User: A tryptophan on a loop marks the site on this target, a bacterial glutaredoxin domain-containing protein.

The target sequence is: MIKSDSKVLIYSTSWCGPCSNAKRLLKEKGIMYVEIDIEEKGMSRGDLFNITGGRTVPQIVVDGETIGGYDNLTDLDSNGLLIS

The starting minibinder, 93 residues long, is: SNLTPEDAWAEIIAEIERAGRALARRRGLTRRLLAASPRLAERFAAEFRRELRPRVARRLRAAFEAQGHRFTEDAVEDQLSFVEFVVWRLRSQ

Predicted complex (target, then binder):
């Protein structure tokens, strides 16, 4: 479950369709997030894996727990678990 | 334009979904059968990913080059992560 007061981080790159879709969905639900562009930060995919357990973007972290990528976010949404 | 990340992603997603349904039909795999057998679903996902990878890479490379953006294999992996979600949906619905 993700609520309006949840601390949400999204790891992304600048040209990434799934990343754009994830951000749009969170905005539409009124859920605030902080974006971390891994290319701007000089993070490797190995660095991303060590932090989140995944090598692909986006990776979405809620209150310190990685929930996965855009597909995981849409699954939560379809079950009514993105609550503003 | 279809050069935005959203447009490129939408086209790739539509292709992934079409390919998944077509492969399932070719293998005689129904939703009920995939839902009943995690092992079968995993084998299907692996075949689907393997079959789809060169098509996704070709489409993504074309989109990156049209925008003057540097193509990477990591970007292909980003898109192919969606295959697991498509298989999950086929098993669930």
């Amino acid at each position: 479950m993700i609520k309006s007061d949840s601390k949400v981080l999204i790891y992304s790159t600048s040209w990434c369709g799934p990343c754009s879709n994830a951000k749009r969905l969170l905005k539409e639900k009124g859920i605030m997030y902080v974006e971390i562009d891994i290319e701007e930060k000089g993070m490797s995919r190995g660095d991303l894996f060590n932090i989140t357990g995944g090598r692909t973007v986006p990776q979405i972290v809620v209150d310190g727990e990685t929930i996965g990528g855009y597909d995981n976010l849409t699954d939560l949404d379809s079950n009514g678990l993105l609550i503003s | 334009s279809n050069l935005t990340p959203e447009d490129a992603w939408a086209e790739i997603i539509a292709e992934i979904e079409r390919a998944g349904r077509a492969l399932a039909r070719r293998r005689g795999l129904t939703r009920r059968l995939l839902a009943a057998s995690p092992r079968l679903a995993e084998r299907f996902a692996a075949e689907f990913r393997r079959e789809l990878r060169p098509r996704v890479a070709r489409r993504l490379r074309a989109a990156f080059e049209a925008q003057g953006h540097r193509f990477t294999e990591d970007a292909v992996e980003d898109q192919l992560s969606f295959v697991e979600f498509v298989v999950w949906r086929l098993r669930s619905q």

How do the two meet?

Model: That tryptophan is the target's Trp15, and the binder surrounds it with Pro5, Phe64, Gln67 and His69. Along binder helix 4, Asp74 and Asp78 form salt bridges with target Arg45, while Phe85 and Trp88 rest against target Asp71 and Asp75. All structures here, and all verdicts on binding, are computed rather than measured. Each mutant is compared with the parent, meaning the best design up to that point.

User: What does Phe64Met do?

Model: Predicted binding is much stronger. On helix 3, methionine lies against target Trp15 as phenylalanine did, but the binder shifts. Its Ala63 now reaches Trp15, and its Gln79 hydrogen-bonds to the target backbone at Trp15 and Gly17, while Phe85 and Trp88 give up their original packing. A flexible side chain may fit around the indole more easily than a rigid ring. This mutant becomes the parent.

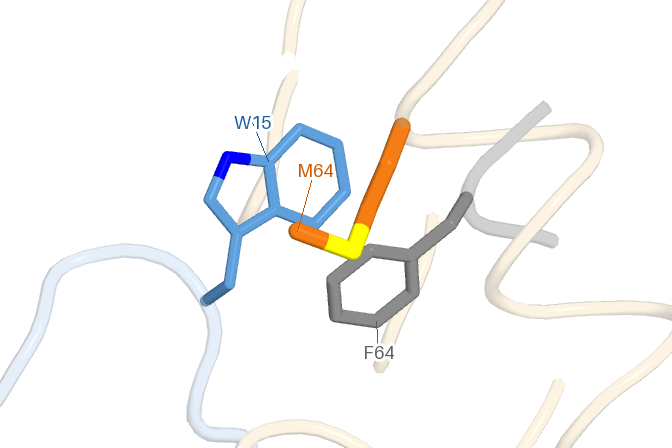
Phe64Met beside target Trp15, with the old side chain gray, the new one orange and the target's residues blue. Throughout, dashed lines are the polar contacts of just the one model drawn; a bond that most other predictions lack is treated as absent in the text.

User: And Asp78Ile?

Model: This mutant is predicted to bind far worse. In the parent, Asp78 pairs with target Arg45, touches target Val57 and hydrogen-bonds to its backbone. Isoleucine can make neither polar interaction, which probably explains the loss, although the mutant has no reliable pose to inspect. Asp78 stays.

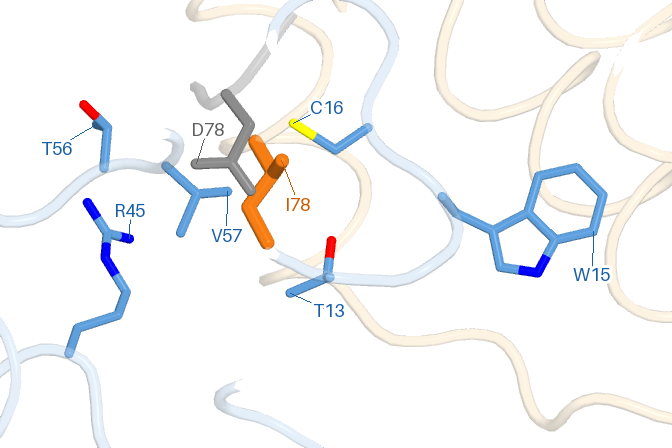
Asp78Ile, with target residues including Arg45, Thr56 and Val57.

User: What about Asp78Gln with Trp88Tyr?

Model: Predicted binding is far weaker, and the parent stands. Glutamine is polar, but longer than aspartate and without its charge to attract target Arg45. Tyrosine replaces a helix 4 tryptophan that hydrogen-bonds to target Asp75 and leans on Ser78. The binder cannot be placed with confidence, and the effects of the two mutations cannot be separated.

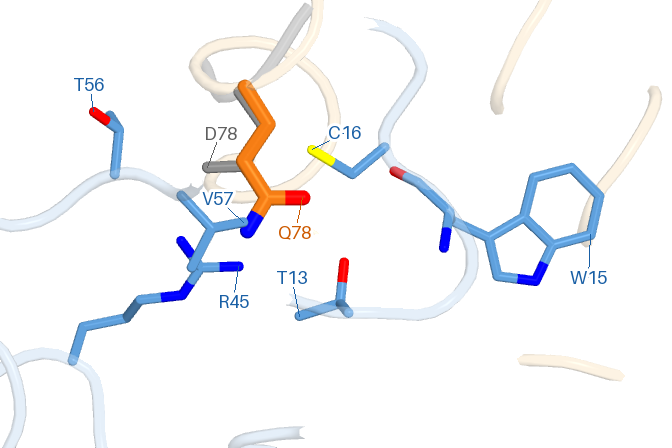
Asp78Gln laid onto the parent's pose, near target Arg45, Thr56 and Val57.

User: How does Phe85Asn fare?

Model: Predicted binding is about the same. The ring on helix 4 sat against target Tyr70 and Thr74, whereas asparagine makes a hydrogen bond to Thr74. Binder Phe82 also loses touch with target Gly17 and Asn21. The new polar contact may offset the lost packing, but the mutation is not kept.

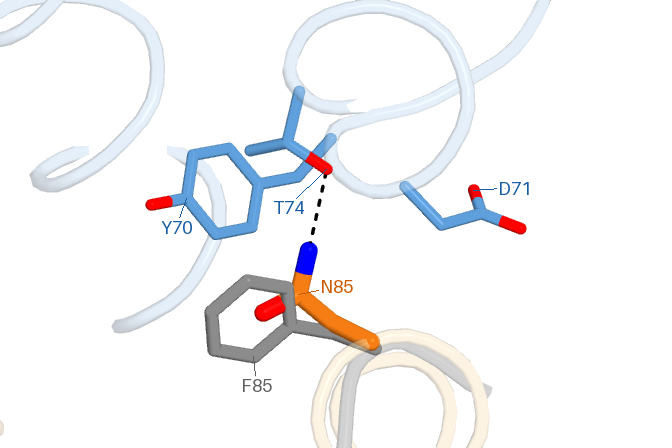
Phe85Asn with target Tyr70, Asp71 and Thr74.

User: What happens with Ile13Asn and Glu84Asp together?

Model: The mutant is predicted to bind far better, and both mutations carry forward. Position 13, on helix 1, only grazes target Asn21 before and after. Position 84, on helix 4, stays against target Asp71, now with the negative charges close together, which is normally unfavorable. Binder Trp88 gains packing on target Thr74 and Asp75, while the Ala63 contact and Gln79 hydrogen bonds gained earlier disappear. These contacts do not explain so large a gain, and neither mutation can take the credit alone.

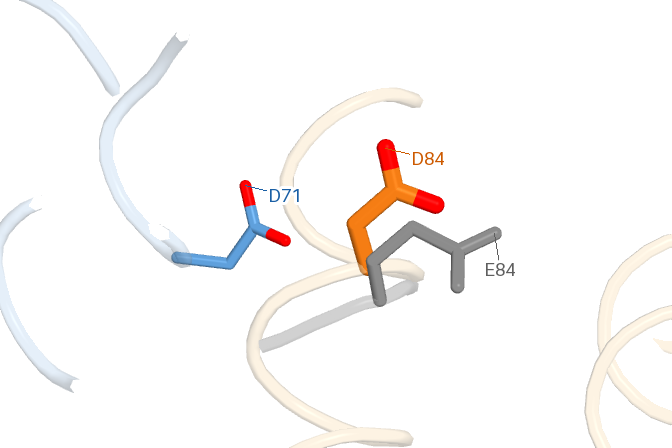
Glu84Asp next to target Asp71.

User: And Trp9Gln combined with Asp78Ile?

Model: Binding is predicted to be much weaker, so neither is kept. Trp9, on helix 1, covers target Trp15, Cys16, Gly17 and Ser20, a surface glutamine would struggle to match, and isoleucine again removes the partner of target Arg45. No trustworthy pose emerges. Since Asp78Ile alone was very damaging in an earlier parent, this says little about Trp9 itself.

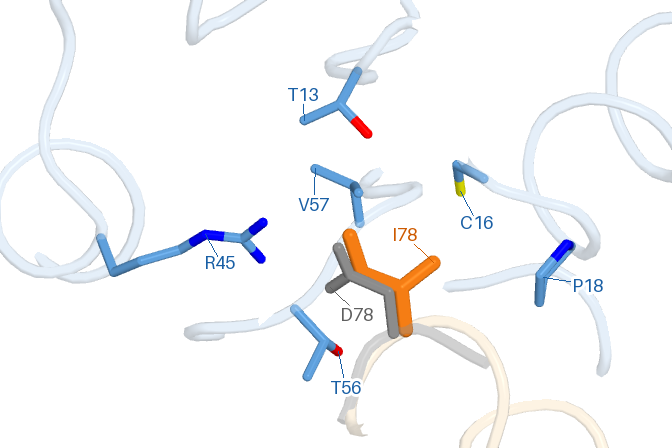
Asp78Ile superimposed on the parent's pose, with target Pro18, Arg45 and Val57 among the residues drawn.

User: What does Phe85Tyr give?

Model: Stronger predicted binding, and a new parent. Tyrosine preserves the ring's contacts with target Tyr70 and Thr74 and also reaches Asp71. It plausibly suits this partly aromatic, partly polar patch because it adds a polar tip while keeping the ring that asparagine gave up.

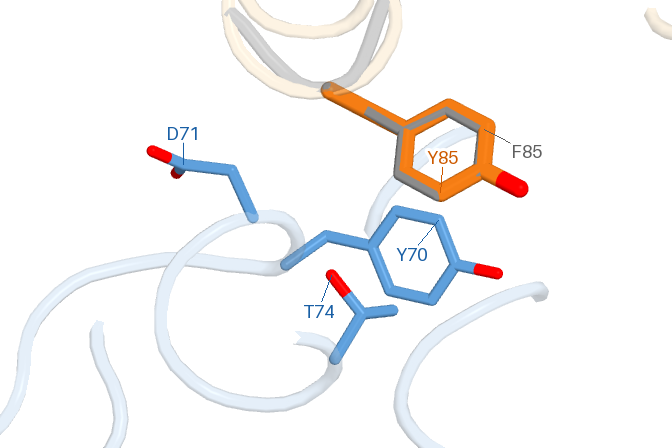
Phe85Tyr against target Tyr70, Asp71 and Thr74.

User: How about Gln67Asn?

Model: It leaves predicted binding essentially unchanged. Either amide, on helix 3, rests against target Trp15, so that contact seems to tolerate a side chain one carbon shorter. The parent keeps glutamine.

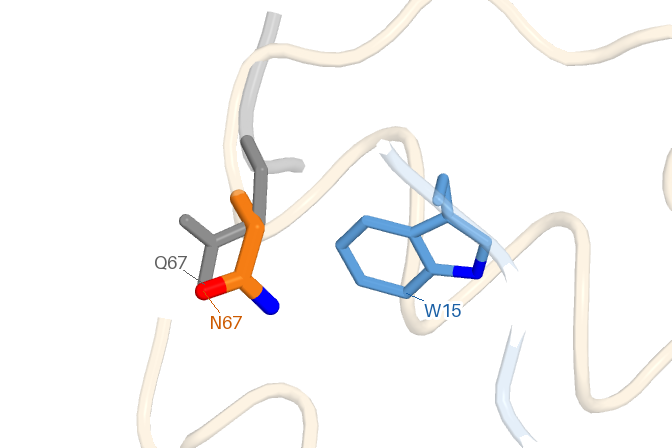
Gln67Asn alongside target Trp15.

User: What is the effect of Pro5Trp?

Model: The mutant is predicted to bind worse. Proline on helix 1 touches target Trp15. Tryptophan keeps that contact and extends to target Ser14, and binder His69 gains a hydrogen bond to Trp15. The added contacts do not account for the decline. Perhaps compact, rigid proline better suits the start of this helix, and it stays in the parent.

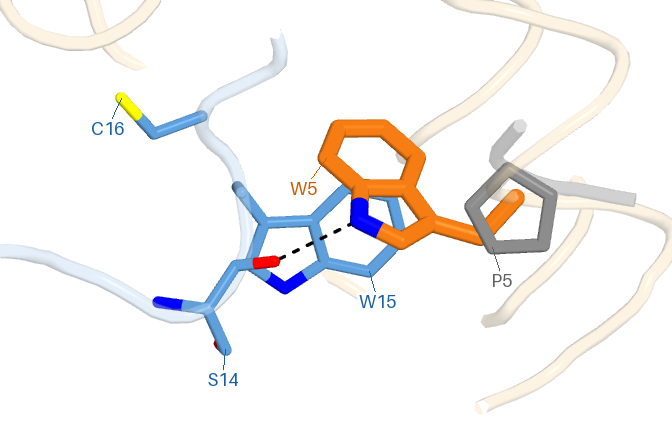
Pro5Trp with target Ser14, Trp15 and Cys16.

User: And His69Ala?

Model: Predicted binding hardly moves. This binder loop position still touches target Trp15 when cut back to a methyl group, suggesting that the histidine ring is dispensable here. The parent is unchanged.

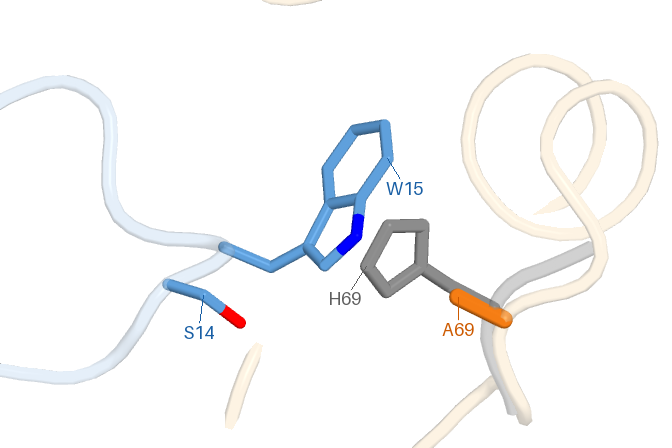
His69Ala near target Ser14 and Trp15.

User: What comes of Asp78Asn plus Ser81Gly?

Model: Far weaker predicted binding, and both are set aside. Asparagine has nearly the shape of aspartate but cannot form the salt bridge with target Arg45. Ser81 only brushes target Pro18, Thr56 and Val57, though glycine there could loosen helix 4. Loss of the charge fits the other mutants at position 78, but with paired mutations and no dependable pose, that remains an inference.

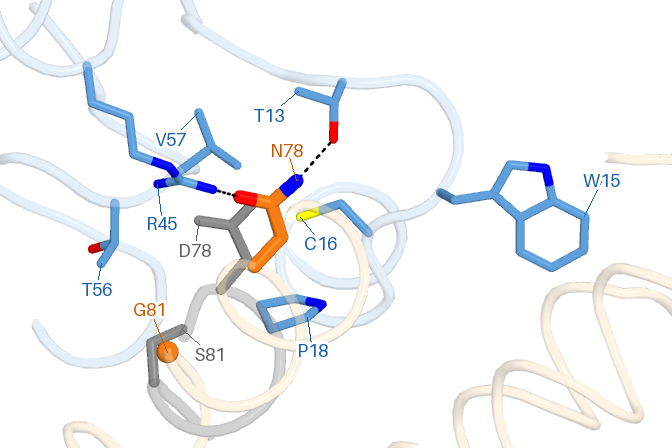
Asp78Asn and Ser81Gly, with target residues including Pro18, Arg45, Thr56 and Val57.

User: How does Asp74Gln compare?

Model: Its predicted binding is weaker, so Asp74 remains. Glutamine still lies against target Arg45, but trades the salt bridge for a hydrogen bond to the backbone of target Arg55. For this side chain, the exchange appears to be a poor one.

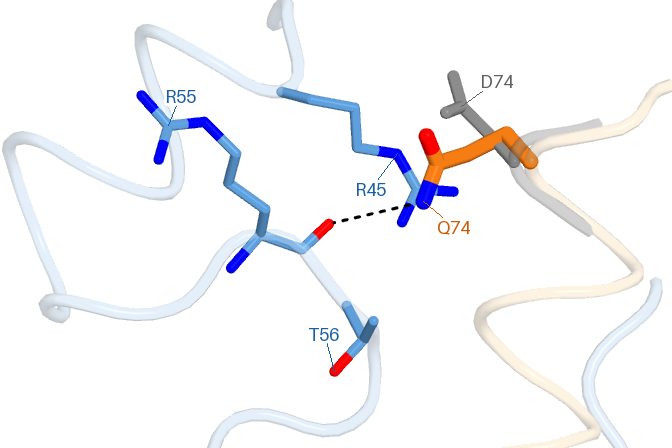
Asp74Gln among target Arg45, Arg55 and Thr56.

User: What about Glu77Asp?

Model: The mutant is predicted to bind about as well as the parent and is not adopted. Both acids sit on helix 4 and only skim target Thr56, so there is probably little for the shortening to disturb.

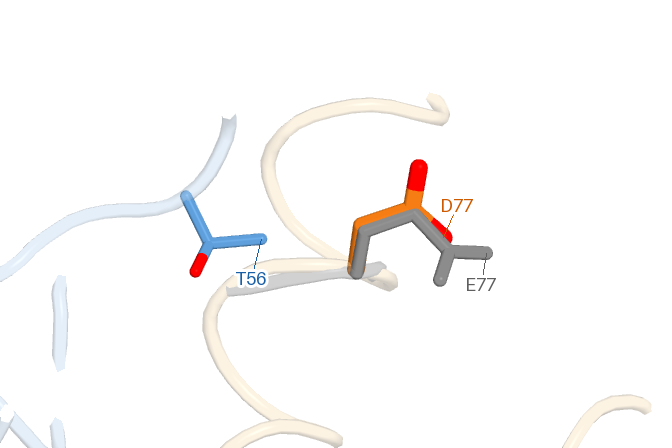
Glu77Asp beside target Thr56.

User: And Phe48Leu, Gln67Asn and Glu77Asp in one mutant?

Model: Together they are predicted to bind better, and all three enter the parent. Position 48, on helix 3, has no consistent contact with the target as either residue. Asn67 still meets target Trp15, and Asp77 still skims target Thr56, so the contacts offer no explanation. Those two mutations were neutral singly, which hints at an effect of Leu48 within the binder, but it is not tested alone and the combination may be what matters.

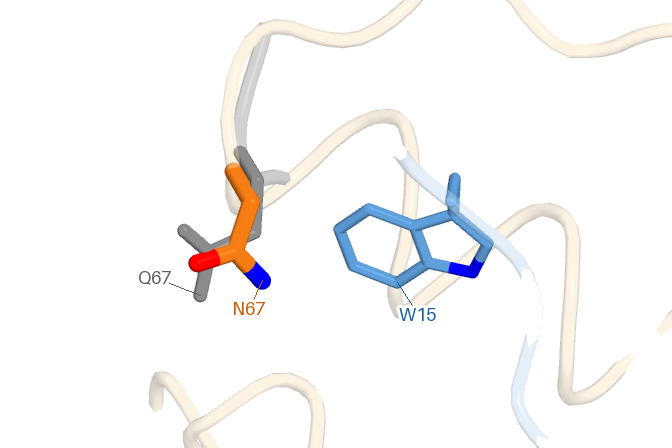
Gln67Asn, from the triple mutant, with target Trp15.

User: What does Trp88Leu do?

Model: Predicted binding stays level. Tryptophan lies across target Thr74, Asp75 and Ser78 and hydrogen-bonds to Asp75. Leucine instead settles against Asp71 and Asp75, while binder His69 picks up packing on target Ser14. The indole's hydrogen bond therefore seems replaceable, though the parent retains Trp88.

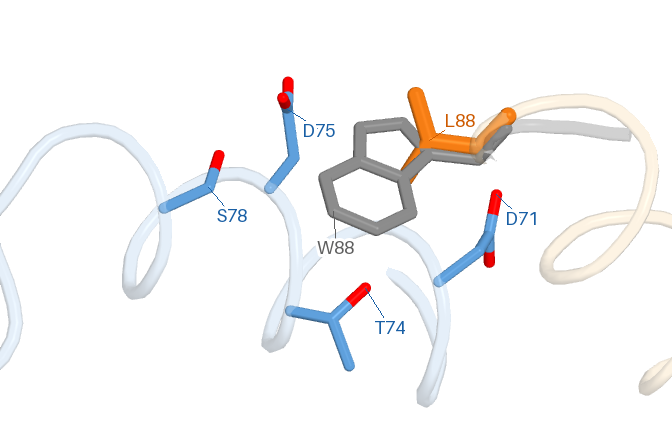
Trp88Leu with target Asp71, Thr74, Asp75 and Ser78.

User: How do Asp74Leu and Asp77Asn fare as a pair?

Model: There is little change in predicted binding, and neither is carried forward. Leucine loses the salt bridge but stays against target Arg45, and position 77 remains at the fringe of target Thr56. A missing salt bridge is thus unlikely to be the whole story of Asp74Gln. Leucine may fit the arginine's hydrocarbon stem better, or Asn77 may compensate.

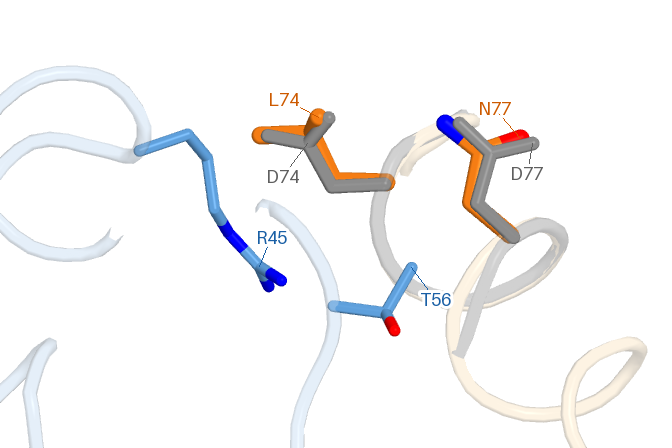
Asp74Leu and Asp77Asn near target Arg45 and Thr56.

User: And Gln79Ile?

Model: It is predicted to bind much worse, so Gln79 stays. Glutamine on helix 4 lightly touches target Gly17 and Pro18, while isoleucine grazes only Pro18, and the binder moves. Its Trp9 leaves target Trp15, Cys16 and Ser20 for Pro18, and its Pro5 and Glu6 meet target Cys16 and Ser20, respectively. A branched, nonpolar side chain may fit poorly here and displace helix 1 from its position on the target.

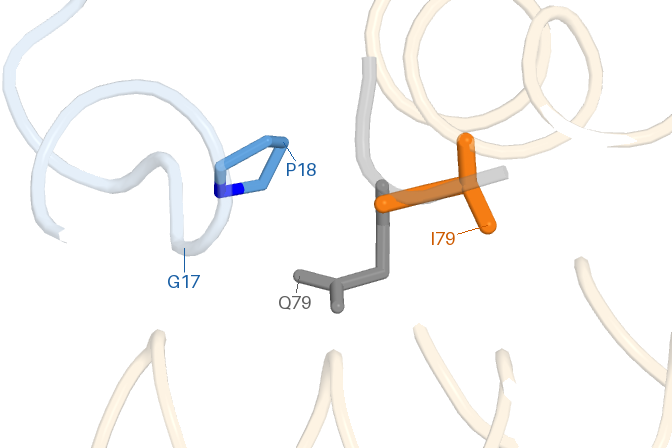
Gln79Ile facing target Gly17 and Pro18.

User: What happens with His69Met and Asp78Leu?

Model: Predicted binding is far weaker, and the parent holds. Binder His69 had hydrogen-bonded to target Ser14 and touched Trp15, and Asp78 had engaged target Arg45 and Val57. The mutant's own contacts are too uncertain to describe. Since an earlier parent tolerated alanine at 69, losing the aspartate is the likelier cause, although methionine could contribute.

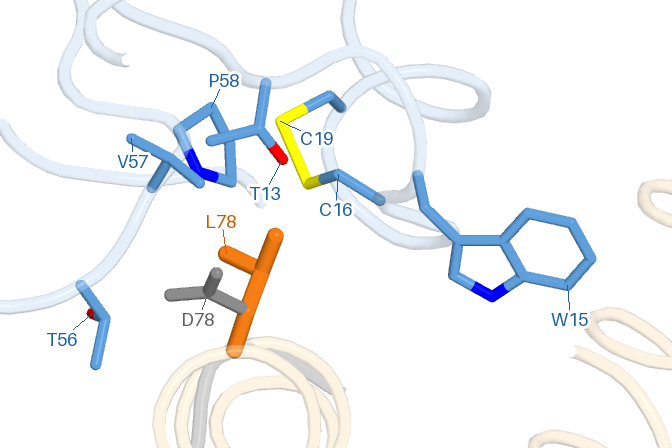
Asp78Leu overlaid on the parent's pose, with target residues including Trp15, Thr56, Val57 and Pro58.

User: Which design ranks best overall?

Model: The one carrying Ile13Asn, Phe48Leu, Phe64Met, Gln67Asn, Glu77Asp, Glu84Asp and Phe85Tyr. It is predicted to bind far better than the start, with a confidently modelled interface.

Its sequence is: SNLTPEDAWAEINAEIERAGRALARRRGLTRRLLAASPRLAERFAAELRRELRPRVARRLRAAMEANGHRFTEDAVDDQLSFVDYVVWRLRSQ

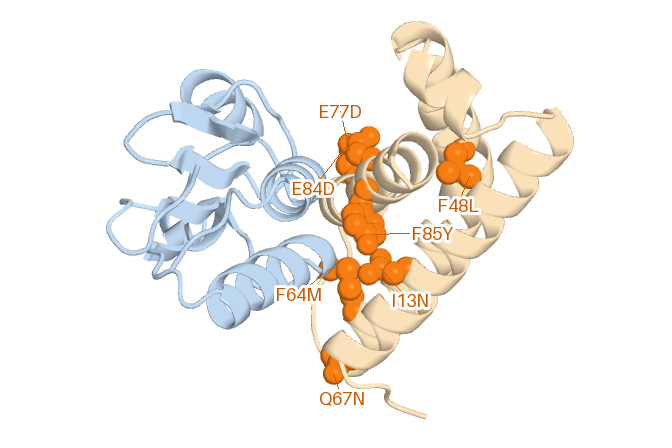
The whole final complex, with the target pale blue, the binder pale orange and side chains that differ from the start as orange spheres.

User: So what does this target want from a binder?

Model: The predictions favor a close-fitting pocket around target Trp15, built from binder Pro5, Trp9, Leu60, Ala63, Met64, Asn67 and His69. Methionine is much preferred to phenylalanine at 64, and proline does better than tryptophan at 5, while 67 and 69 accept smaller side chains. They also favor aspartate at 78, where it can engage both target Arg45 and the Val57 backbone. Every mutant lacking it is predicted to bind far worse. Asp74 seems more negotiable, since glutamine does worse but leucine is tolerated alongside Asn77.

Against the target helix bearing Tyr70, Asp71 and Thr74, tyrosine is the best residue tried at binder position 85, and either tryptophan or leucine serves at 88. Asn13 with Asp84, and Leu48 with Asn67 and Asp77, are favored as sets, for reasons the contacts leave open. The predictions argue against replacing Asp78, putting a bulky ring at 5, or swapping Gln79 for isoleucine, however light that glutamine's contact appears.